Substitutions in a nanobody against a CopG-family ribbon-helix-helix protein

The nanobody covered a largely helical surface on the C-terminal half of its target, a CopG-family ribbon-helix-helix protein from Lachnospiraceae. This surface combined aromatic and aliphatic side chains with several glutamates, a lysine and an arginine. All structures and binding effects described here came from computation, and none was measured.

Target sequence: MEMKTISFKMTDEEIAMLDSEAKRANMSRSDYIRNNINNRAVSVIDKSKEFYQCLIKLNEAIEATELKMGCGELTFIREAEAMLWQQLYL

Starting nanobody: QVQLQESGGGLVQAGGSLRLSCAASGTISRILYSGWYRQAPGKEREFVAAIVGEGGTFYADSVKGRFTISRDNAKNTVYLQMNSLKPEDTAVYYCAVVALLRGSPIPRLYWGQGTQVTVSS

In silico complex, binder last:
């Protein structure tokens, strides 16, 4: 795969942080940047078929747990579930 | 409280068509997800089709090109048009709806009771 050079500016503080984190990860500066792009480049909820199916299964598991416990809604878990659904409509 | 009423199942010959409907009634402020699942005897329930958000649709590979999901937001109703039916499509079809009720930010999943679809060869 052919690599191309890009250039951009960073502050001295940003460079120090980048170099410190790359060294801790035993990576070159360039490798560390590419790794972060590939692993954290976009914090976007994947709205795939599979993601929706996971949400359906999660809801079923929560409901089954509520029935087994006999204690009404698990409010904390239900609120977290609601936050996941809300992310799909941003 | 939400109730789902499924209709449109029945017996049909292979190559034929059926249209399933699922009407949601109750104090619904928003429907987030409407989907169809099916379960044949001795098998696990499987995903068929869903319509979400502003109209995004998803289909199982086994039904792509033959089935079409649609909805009527004014009636809170989701439809499954099933064309070119095969004996392998024989199953109980279940409607699933995720909805927000008036006065609650917590989405809830509701299931219909199922409608039988039988495709004879």
């Amino acid at each position: 795969m052919e690599m191309k050079t890009i250039s951009f500016k960073m502050t001295d503080e940003e460079i120090a942080m980048l170099d410190s984190e790359a060294k801790r990860a035993n990576m070159s500066r360039s490798d560390y940047i590419r790794n972060n792009i590939n692993n954290r480049a976009v914090s976007v909820i994947d709205k795939s078929k599979e993601f929706y199916q996971c949400l359906i299964k999660l809801n079923e598991a929560i409901e089954a747990t509520e029935l087994k416990m006999g204690c009404g809604e698990l409010t904390f878990i239900r609120e977290a579930e609601a936050m996941l659904w809300q992310q799909l409509y941003l | 409280q939400v109730q789902l009423q499924e209709s449109g199942g029945g017996l049909v010959q292979a190559g034929g068509s059926l249209r399933l409907s699922c009407a949601a009634s109750g104090t619904i402020s928003r429907i987030l997800y409407s989907g169809w699942y099916r379960q044949a005897p001795g098998k696990e329930r499987e995903f068929v089709a869903a319509i979400v958000g502003e109209g995004g649709t998803f289909y199982a590979d086994s039904v792509k090109g033959r089935f079409t999901i649609s909805r009527d937001n004014a009636k809170n109703t989701v439809y499954l048009q099933m064309n070119s039916l095969k004996p392998e499509d024989t199953a109980v079809y279940y409607c699933a709806v995720v909805a927000l009720l008036r006065g609650s930010p917590i989405p809830r999943l509701y299931w219909g009771q199922g409608t039988q679809v039988t495709v004879s060869s």

Residues are numbered sequentially along each chain, without an antibody numbering scheme. In the starting model, CDR1 lay against the target's Trp85 and Tyr89, CDR2 against Ser48, Lys49 and Tyr52, and CDR3 stretched from Ile56 and Asn59 across to Trp85. The binder's framework residues Arg45 and Trp111 met the target's Glu60. Each candidate changed binder residues in the best design so far and was compared with it.

The first candidate combined Val98→Lys and Ile106→Gly in CDR3. Val98 had packed against the target's Trp85, while Ile106 only grazed Arg78 and Ala82. Predicted affinity was lower, and no reliable binding arrangement emerged, so the starting design stayed. A charge beside the tryptophan or a floppier loop may have been responsible.

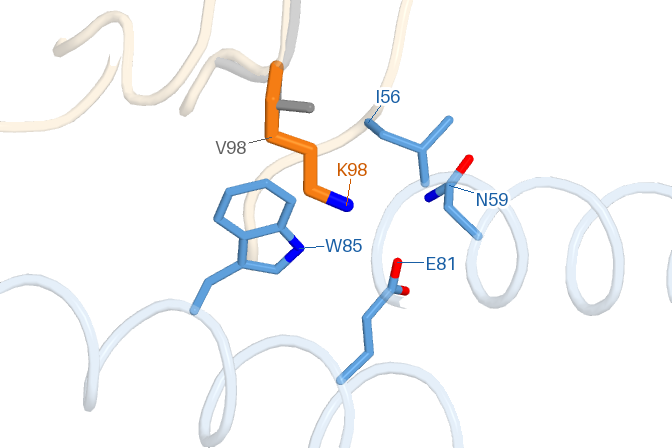
Val98→Lys laid onto the earlier pose near the target's Ile56, Asn59, Glu81 and Trp85, with the old side chain gray, the new one orange and target residues blue. Dashes in these pictures mark polar contacts in a single prediction; the description keeps to bonds found in a majority of the models.

Next came Arg108→Asp and Leu109→Lys, also in CDR3. Arg108 had formed a salt bridge with the target's Glu73, close to the like-charged Arg78, and Leu109 had rested on Ile56 and Asn59. The pair lowered predicted affinity and left the pose uncertain. Aspartate would probably repel Glu73, and lysine would put a charge against Ile56.

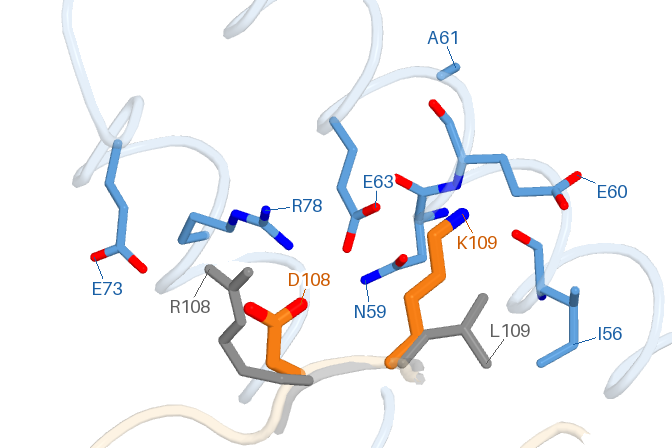
Arg108→Asp and Leu109→Lys laid onto the earlier pose, near the target's Ile56, Asn59, Glu73 and Arg78.

Val52→Tyr and Leu109→His replaced a CDR2 valine lying against the target's Tyr52 and the leucine on Ile56 and Asn59. This candidate had lower predicted affinity and could not be docked with confidence. Either ring may have fitted poorly where a compact aliphatic group had been.

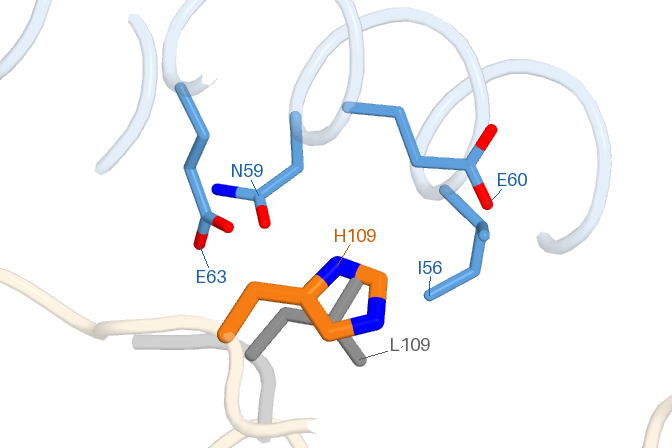
Leu109→His beside the target's Ile56, Asn59, Glu60 and Glu63.

Leu32→Asp was paired with Leu109→Tyr. Leu32, in CDR1, had packed against the target's Trp85 and Tyr89 and hydrogen-bonded to Tyr89 through its backbone, while Leu109 covered Ile56 and Asn59. Predicted affinity fell, with no dependable pose. A carboxylate is costly to bury against aromatic rings, though the bulkier tyrosine could also have contributed.

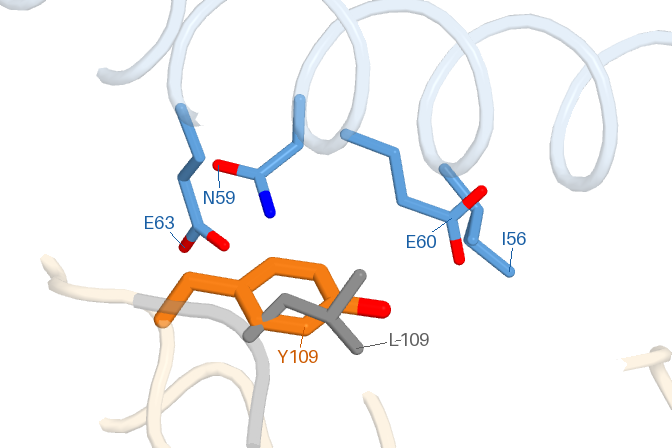
Leu109→Tyr with the target's Ile56, Asn59, Glu60 and Glu63.

Phe58→Trp and Leu109→Ile both preserved hydrophobic character. Phe58, in CDR2, had lain across the target's Ser48, Lys49 and Tyr52, and Leu109 against Ile56 and Asn59. The result was lower predicted affinity and an unresolved interface, suggesting that shape mattered at one or both sites.

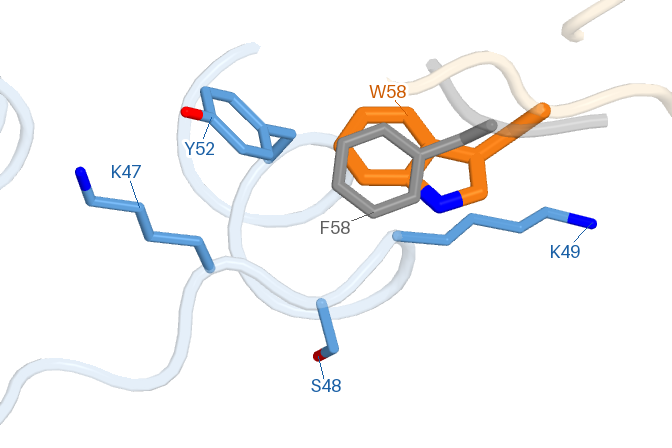
Phe58→Trp near the target's Lys47, Ser48, Lys49 and Tyr52.

Val52→Asn and Pro105→Ile changed the valine touching the target's Tyr52 and a CDR3 proline that brushed Ala82 and Gln86. Predicted affinity dropped, and the model offered no trustworthy contacts to explain it. Losing the proline may have loosened the loop, or asparagine may have found no polar partner.

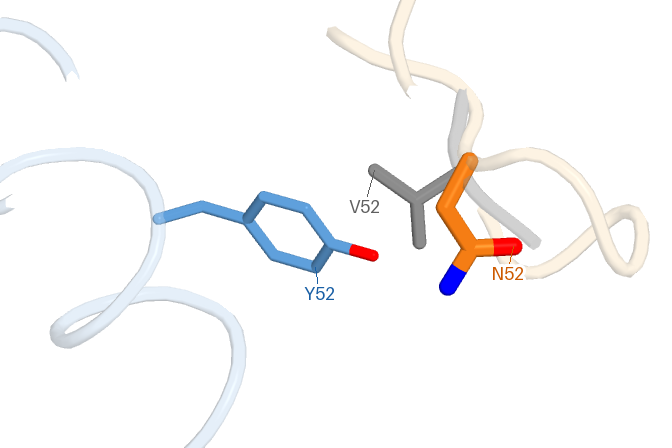
Val52→Asn beside the target's Tyr52.

Pro105→Val and Pro107→Gly removed both CDR3 prolines. Pro105 had skimmed the target's Ala82 and Gln86, whereas Pro107 packed against Ala82 and Trp85. Lower predicted affinity followed, without a settled pose. Prolines restrict the backbone and stack well on aromatic rings, so both loop shape and packing may have suffered.

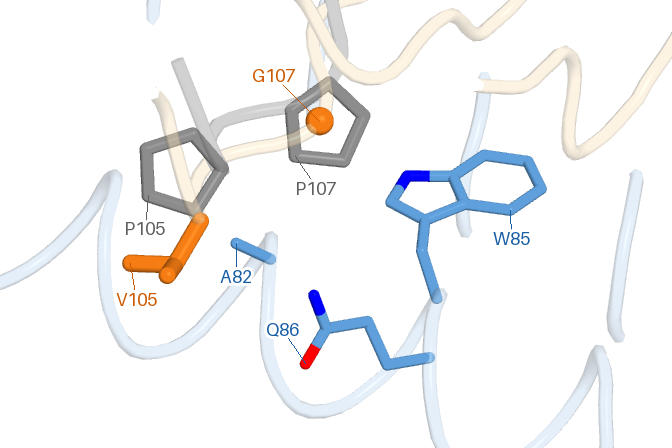
Pro105→Val and Pro107→Gly near the target's Ala82, Trp85 and Gln86.

Leu32→Ile and Leu109→Thr put β-branched residues in place of the leucine on the target's Trp85 and Tyr89 and the one on Ile56 and Asn59. Predicted affinity was lower, and the binder's placement was unreliable. Threonine would offer less hydrophobic surface, and branching near the backbone might have disturbed either fit.

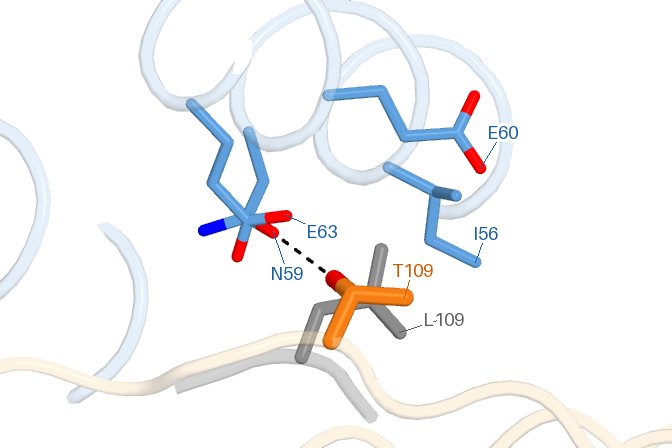
Leu109→Thr near the target's Ile56, Asn59, Glu60 and Glu63.

Leu32→Val and Tyr33→Leu shrank neighbouring CDR1 residues. Leu32 had contacted the target's Trp85 and Tyr89, and Tyr33 had packed against Tyr52, Ile56 and Trp85 while hydrogen-bonding to Gln53. Together they reduced predicted affinity and gave no credible complex. The smaller side chains probably covered this aromatic patch less completely.

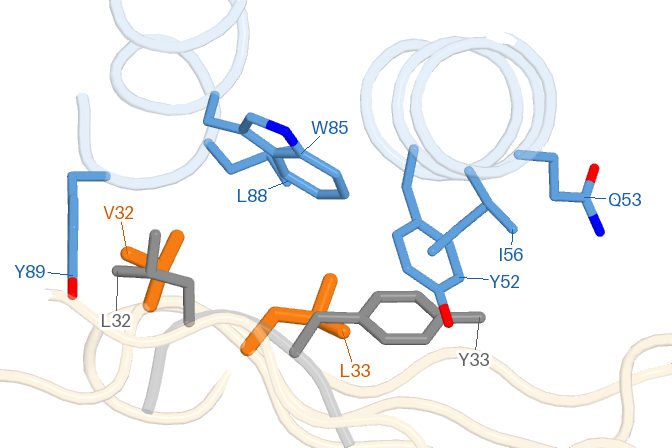
Leu32→Val and Tyr33→Leu among the target's Tyr52, Gln53, Ile56, Trp85, Leu88 and Tyr89.

Leu32→Ile returned with Phe58→Ser, altering the leucine against the target's Trp85 and Tyr89 and the ring over Ser48, Lys49 and Tyr52. Predicted affinity was again lower and the pose doubtful, so the starting design remained the best design so far. Serine could hardly replace the ring's packing, although its effect was not separated from isoleucine's.

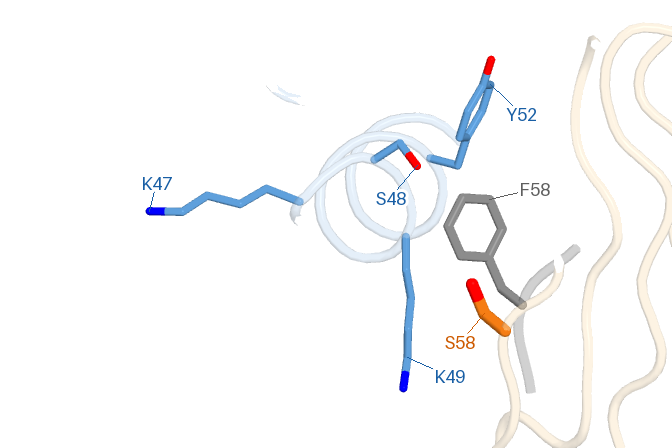
Phe58→Ser near the target's Lys47, Ser48, Lys49 and Tyr52.

Val52→Lys and Ile106→Phe replaced the valine against the target's Tyr52 and the isoleucine that grazed Arg78 and Ala82. Predicted affinity was much higher, and this became the best design so far. Lys52 packed against the target's Tyr89 and hydrogen-bonded to the backbone of Leu88 and Tyr89, while Phe106 lay against Glu73, Arg78 and Glu79. The binder's Tyr33 left Gln53 and Ile56, gaining contact with Leu88 and hydrogen bonds to the backbone of Trp85 and Tyr89. Its Tyr37 also lost a hydrogen bond to Gln53.

The end of a helix exposes carbonyl oxygens, which plausibly suited lysine's long, positive side chain better than the tyrosine or asparagine tried earlier. Phenylalanine could cover the aliphatic stems of charged target residues. Both substitutions were carried forward, and neither could be credited alone.

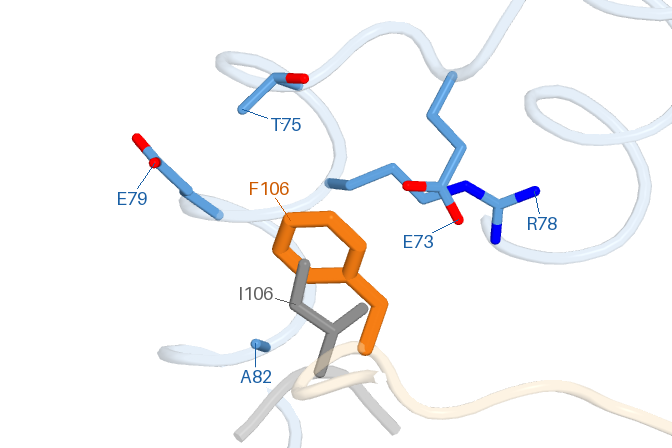
Ile106→Phe among the target's Glu73, Thr75, Arg78, Glu79 and Ala82.

Tyr33→Phe and Tyr59→Asp followed. Tyr33 now packed against the target's Tyr52, Trp85, Leu88 and Tyr89, besides hydrogen-bonding to the backbone of Trp85 and Tyr89. Tyr59, in CDR2, bonded to Lys49 through its own backbone. Predicted affinity rose, making this the best design so far. Phe33 kept the packing without the hydroxyl, and Asp59 kept the backbone bond. The binder's Arg30 gained contact with Tyr89, and Lys52 reached the backbone of Leu90. The ring was apparently sufficient at position 33, and aspartate may have suited the positive charge of the target's Lys49, though no salt bridge between them appeared.

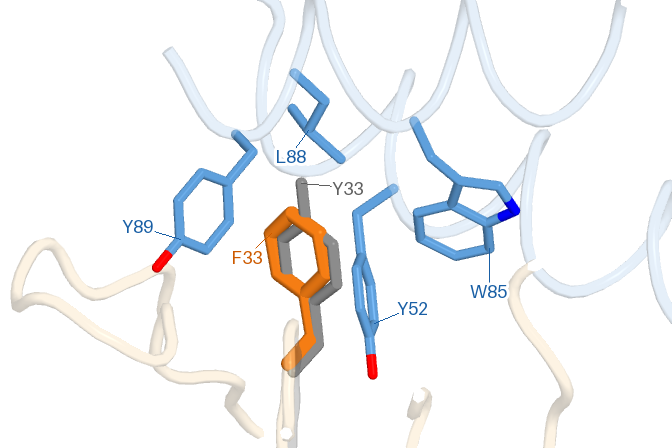
Tyr33→Phe with the target's Tyr52, Trp85, Leu88 and Tyr89.

Gly53→Tyr came with Arg108→Ala. Gly53, in CDR2, had only brushed the target's Tyr89, while Arg108 now formed salt bridges with Glu66 and Glu73 and packed against Arg78. Predicted affinity fell sharply, and the candidate was set aside. Tyr53 packed against Tyr89, but Ala108 made no lasting contact. Among other shifts, the binder's Arg30 left Tyr89, Lys52 lost its bond to Leu88, and Phe106 left Glu73. The missing salt bridges probably hurt, and tyrosine may have crowded its neighbours.

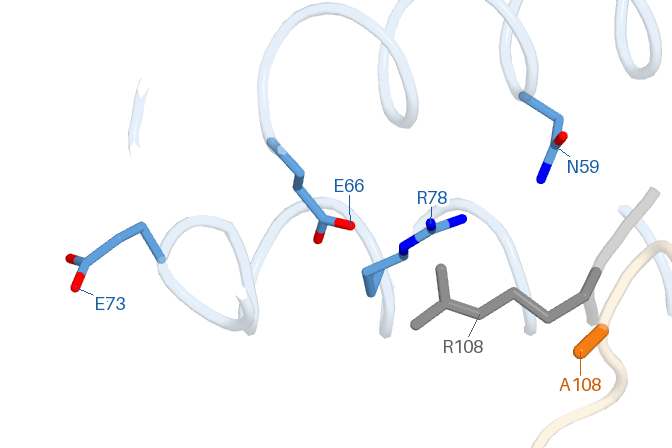
Arg108→Ala near the target's Asn59, Glu66, Glu73 and Arg78.

Gly35→Arg and Leu109→Phe enlarged a CDR1 glycine just touching the target's Tyr52 and the leucine that now packed against Ile56, Asn59 and Glu60, with a backbone hydrogen bond to Asn59. Predicted affinity was much lower, no convincing pose was found, and neither substitution was kept. There may have been too little room for one or both side chains.

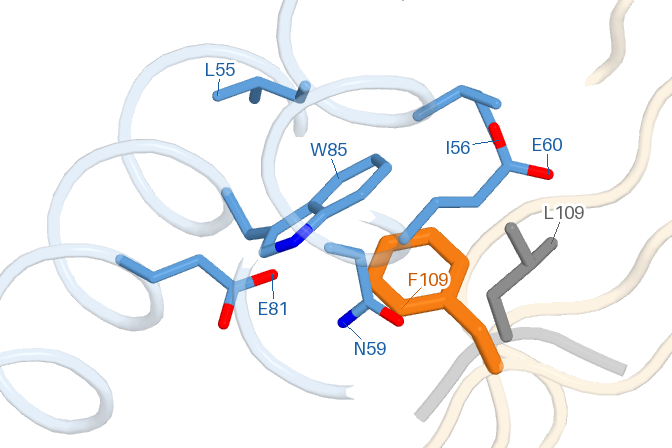
Leu109→Phe laid onto the earlier pose, near the target's Leu55, Ile56, Asn59, Glu60, Glu81 and Trp85.

Gly53→Ser and Arg108→Gly revisited the glycine beside the target's Tyr89 and the arginine bridging Glu66 and Glu73. A large drop in predicted affinity left the best design so far unchanged. Ser53 still only grazed Tyr89, and Gly108 had no stable partner. The binder's Pro107 and Leu109 lost their backbone bonds to Asn59, and Phe106 left Glu73. This suggested that the arginine helped anchor CDR3, although both of these candidates had also replaced Gly53.

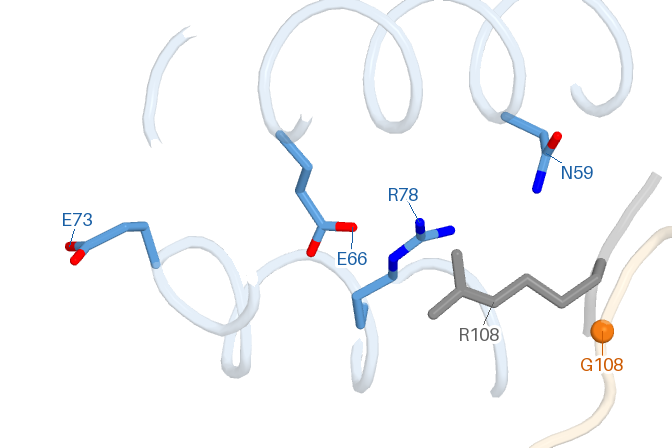
Arg108→Gly near the target's Asn59, Glu66, Glu73 and Arg78.

Arg30→Trp and Lys52→Arg changed two residues that packed against the target's Tyr89, with Lys52 also bonding to the backbone of Leu88, Tyr89 and Leu90. Predicted affinity was lower, so both were discarded. Trp30 kept the packing and added a hydrogen bond to Tyr89. Arg52 held Leu88 and Tyr89 but missed Leu90, and the binder's Trp111 lost its packing on Glu60. Lysine's compact tip may have fitted the chain end better, though tryptophan could share the blame.

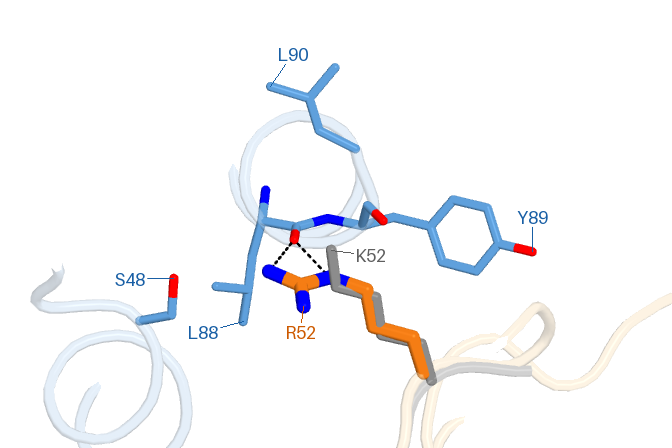
Lys52→Arg with the target's Ser48, Leu88, Tyr89 and Leu90.

Glu54→Met was combined with Ala96→Gln. Glu54, in CDR2, had packed against the target's Tyr89 and hydrogen-bonded to it through its backbone, while Ala96, in CDR3, scarcely reached Tyr52. Predicted affinity was far lower, and the pair was dropped. Gln96 gained a hydrogen bond to Tyr52 and packing on Ile56, but Met54 retained only the packing, and Lys52 lost its hold on Tyr89 and Leu90. The new contacts apparently could not offset this disruption at the target's C-terminus.

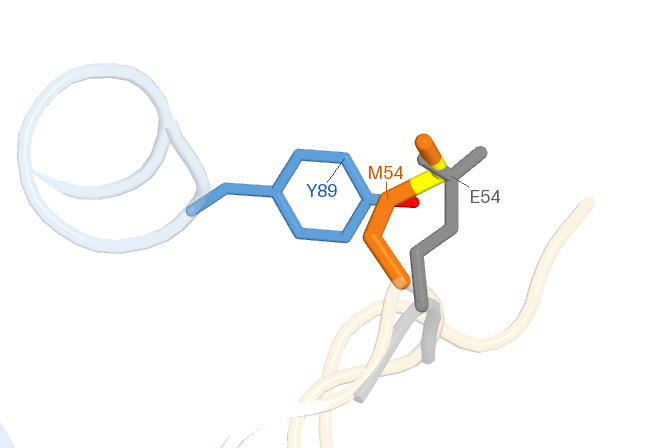
Glu54→Met beside the target's Tyr89.

The best design overall carried Tyr33→Phe, Val52→Lys, Tyr59→Asp and Ile106→Phe. Its predicted affinity was much higher than that of the starting design, although its modelled interface was only moderately certain.

Final nanobody: QVQLQESGGGLVQAGGSLRLSCAASGTISRILFSGWYRQAPGKEREFVAAIKGEGGTFDADSVKGRFTISRDNAKNTVYLQMNSLKPEDTAVYYCAVVALLRGSPFPRLYWGQGTQVTVSS

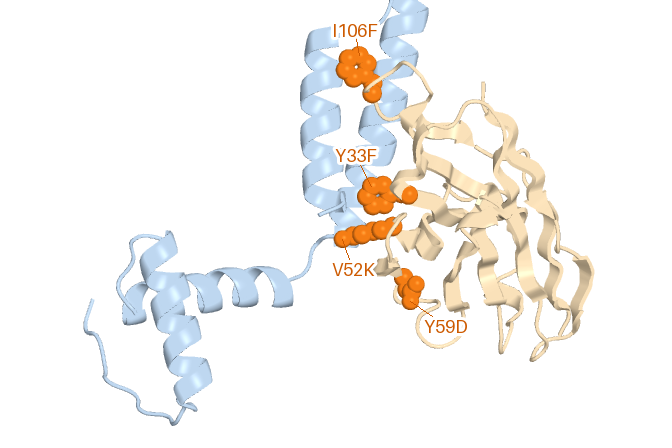
The whole final complex, with the target pale blue, the binder pale orange and side chains that differ from the start as orange spheres.

The predictions favored hydrophobic cover for the target's Tyr52, Trp85, Leu88 and Tyr89, supplied by the binder's Phe33 together with Leu32, Val98 and Pro107. They favored lysine at binder position 52 to meet the backbone of the target's last residues, and phenylalanine at 106 over the target's Glu73, Thr75, Arg78 and Glu79. Elsewhere, the favored binder kept Arg108 for Glu66 and Glu73, Leu109 for Ile56 and Asn59, and Arg45 and Trp111 for Glu60. Its Phe58 and acidic Asp61 flanked the target's Lys49.

Because substitutions always came in pairs, these preferences remained inferences. The predictions argued against replacing the binder's Leu109, Leu32 or Phe58, even conservatively, and against removing Arg108 or the CDR3 prolines. They also disfavored enlarging Gly35, Gly53 or Ala96, and gaining contacts at the expense of the hydrogen bonds around the target's Tyr89.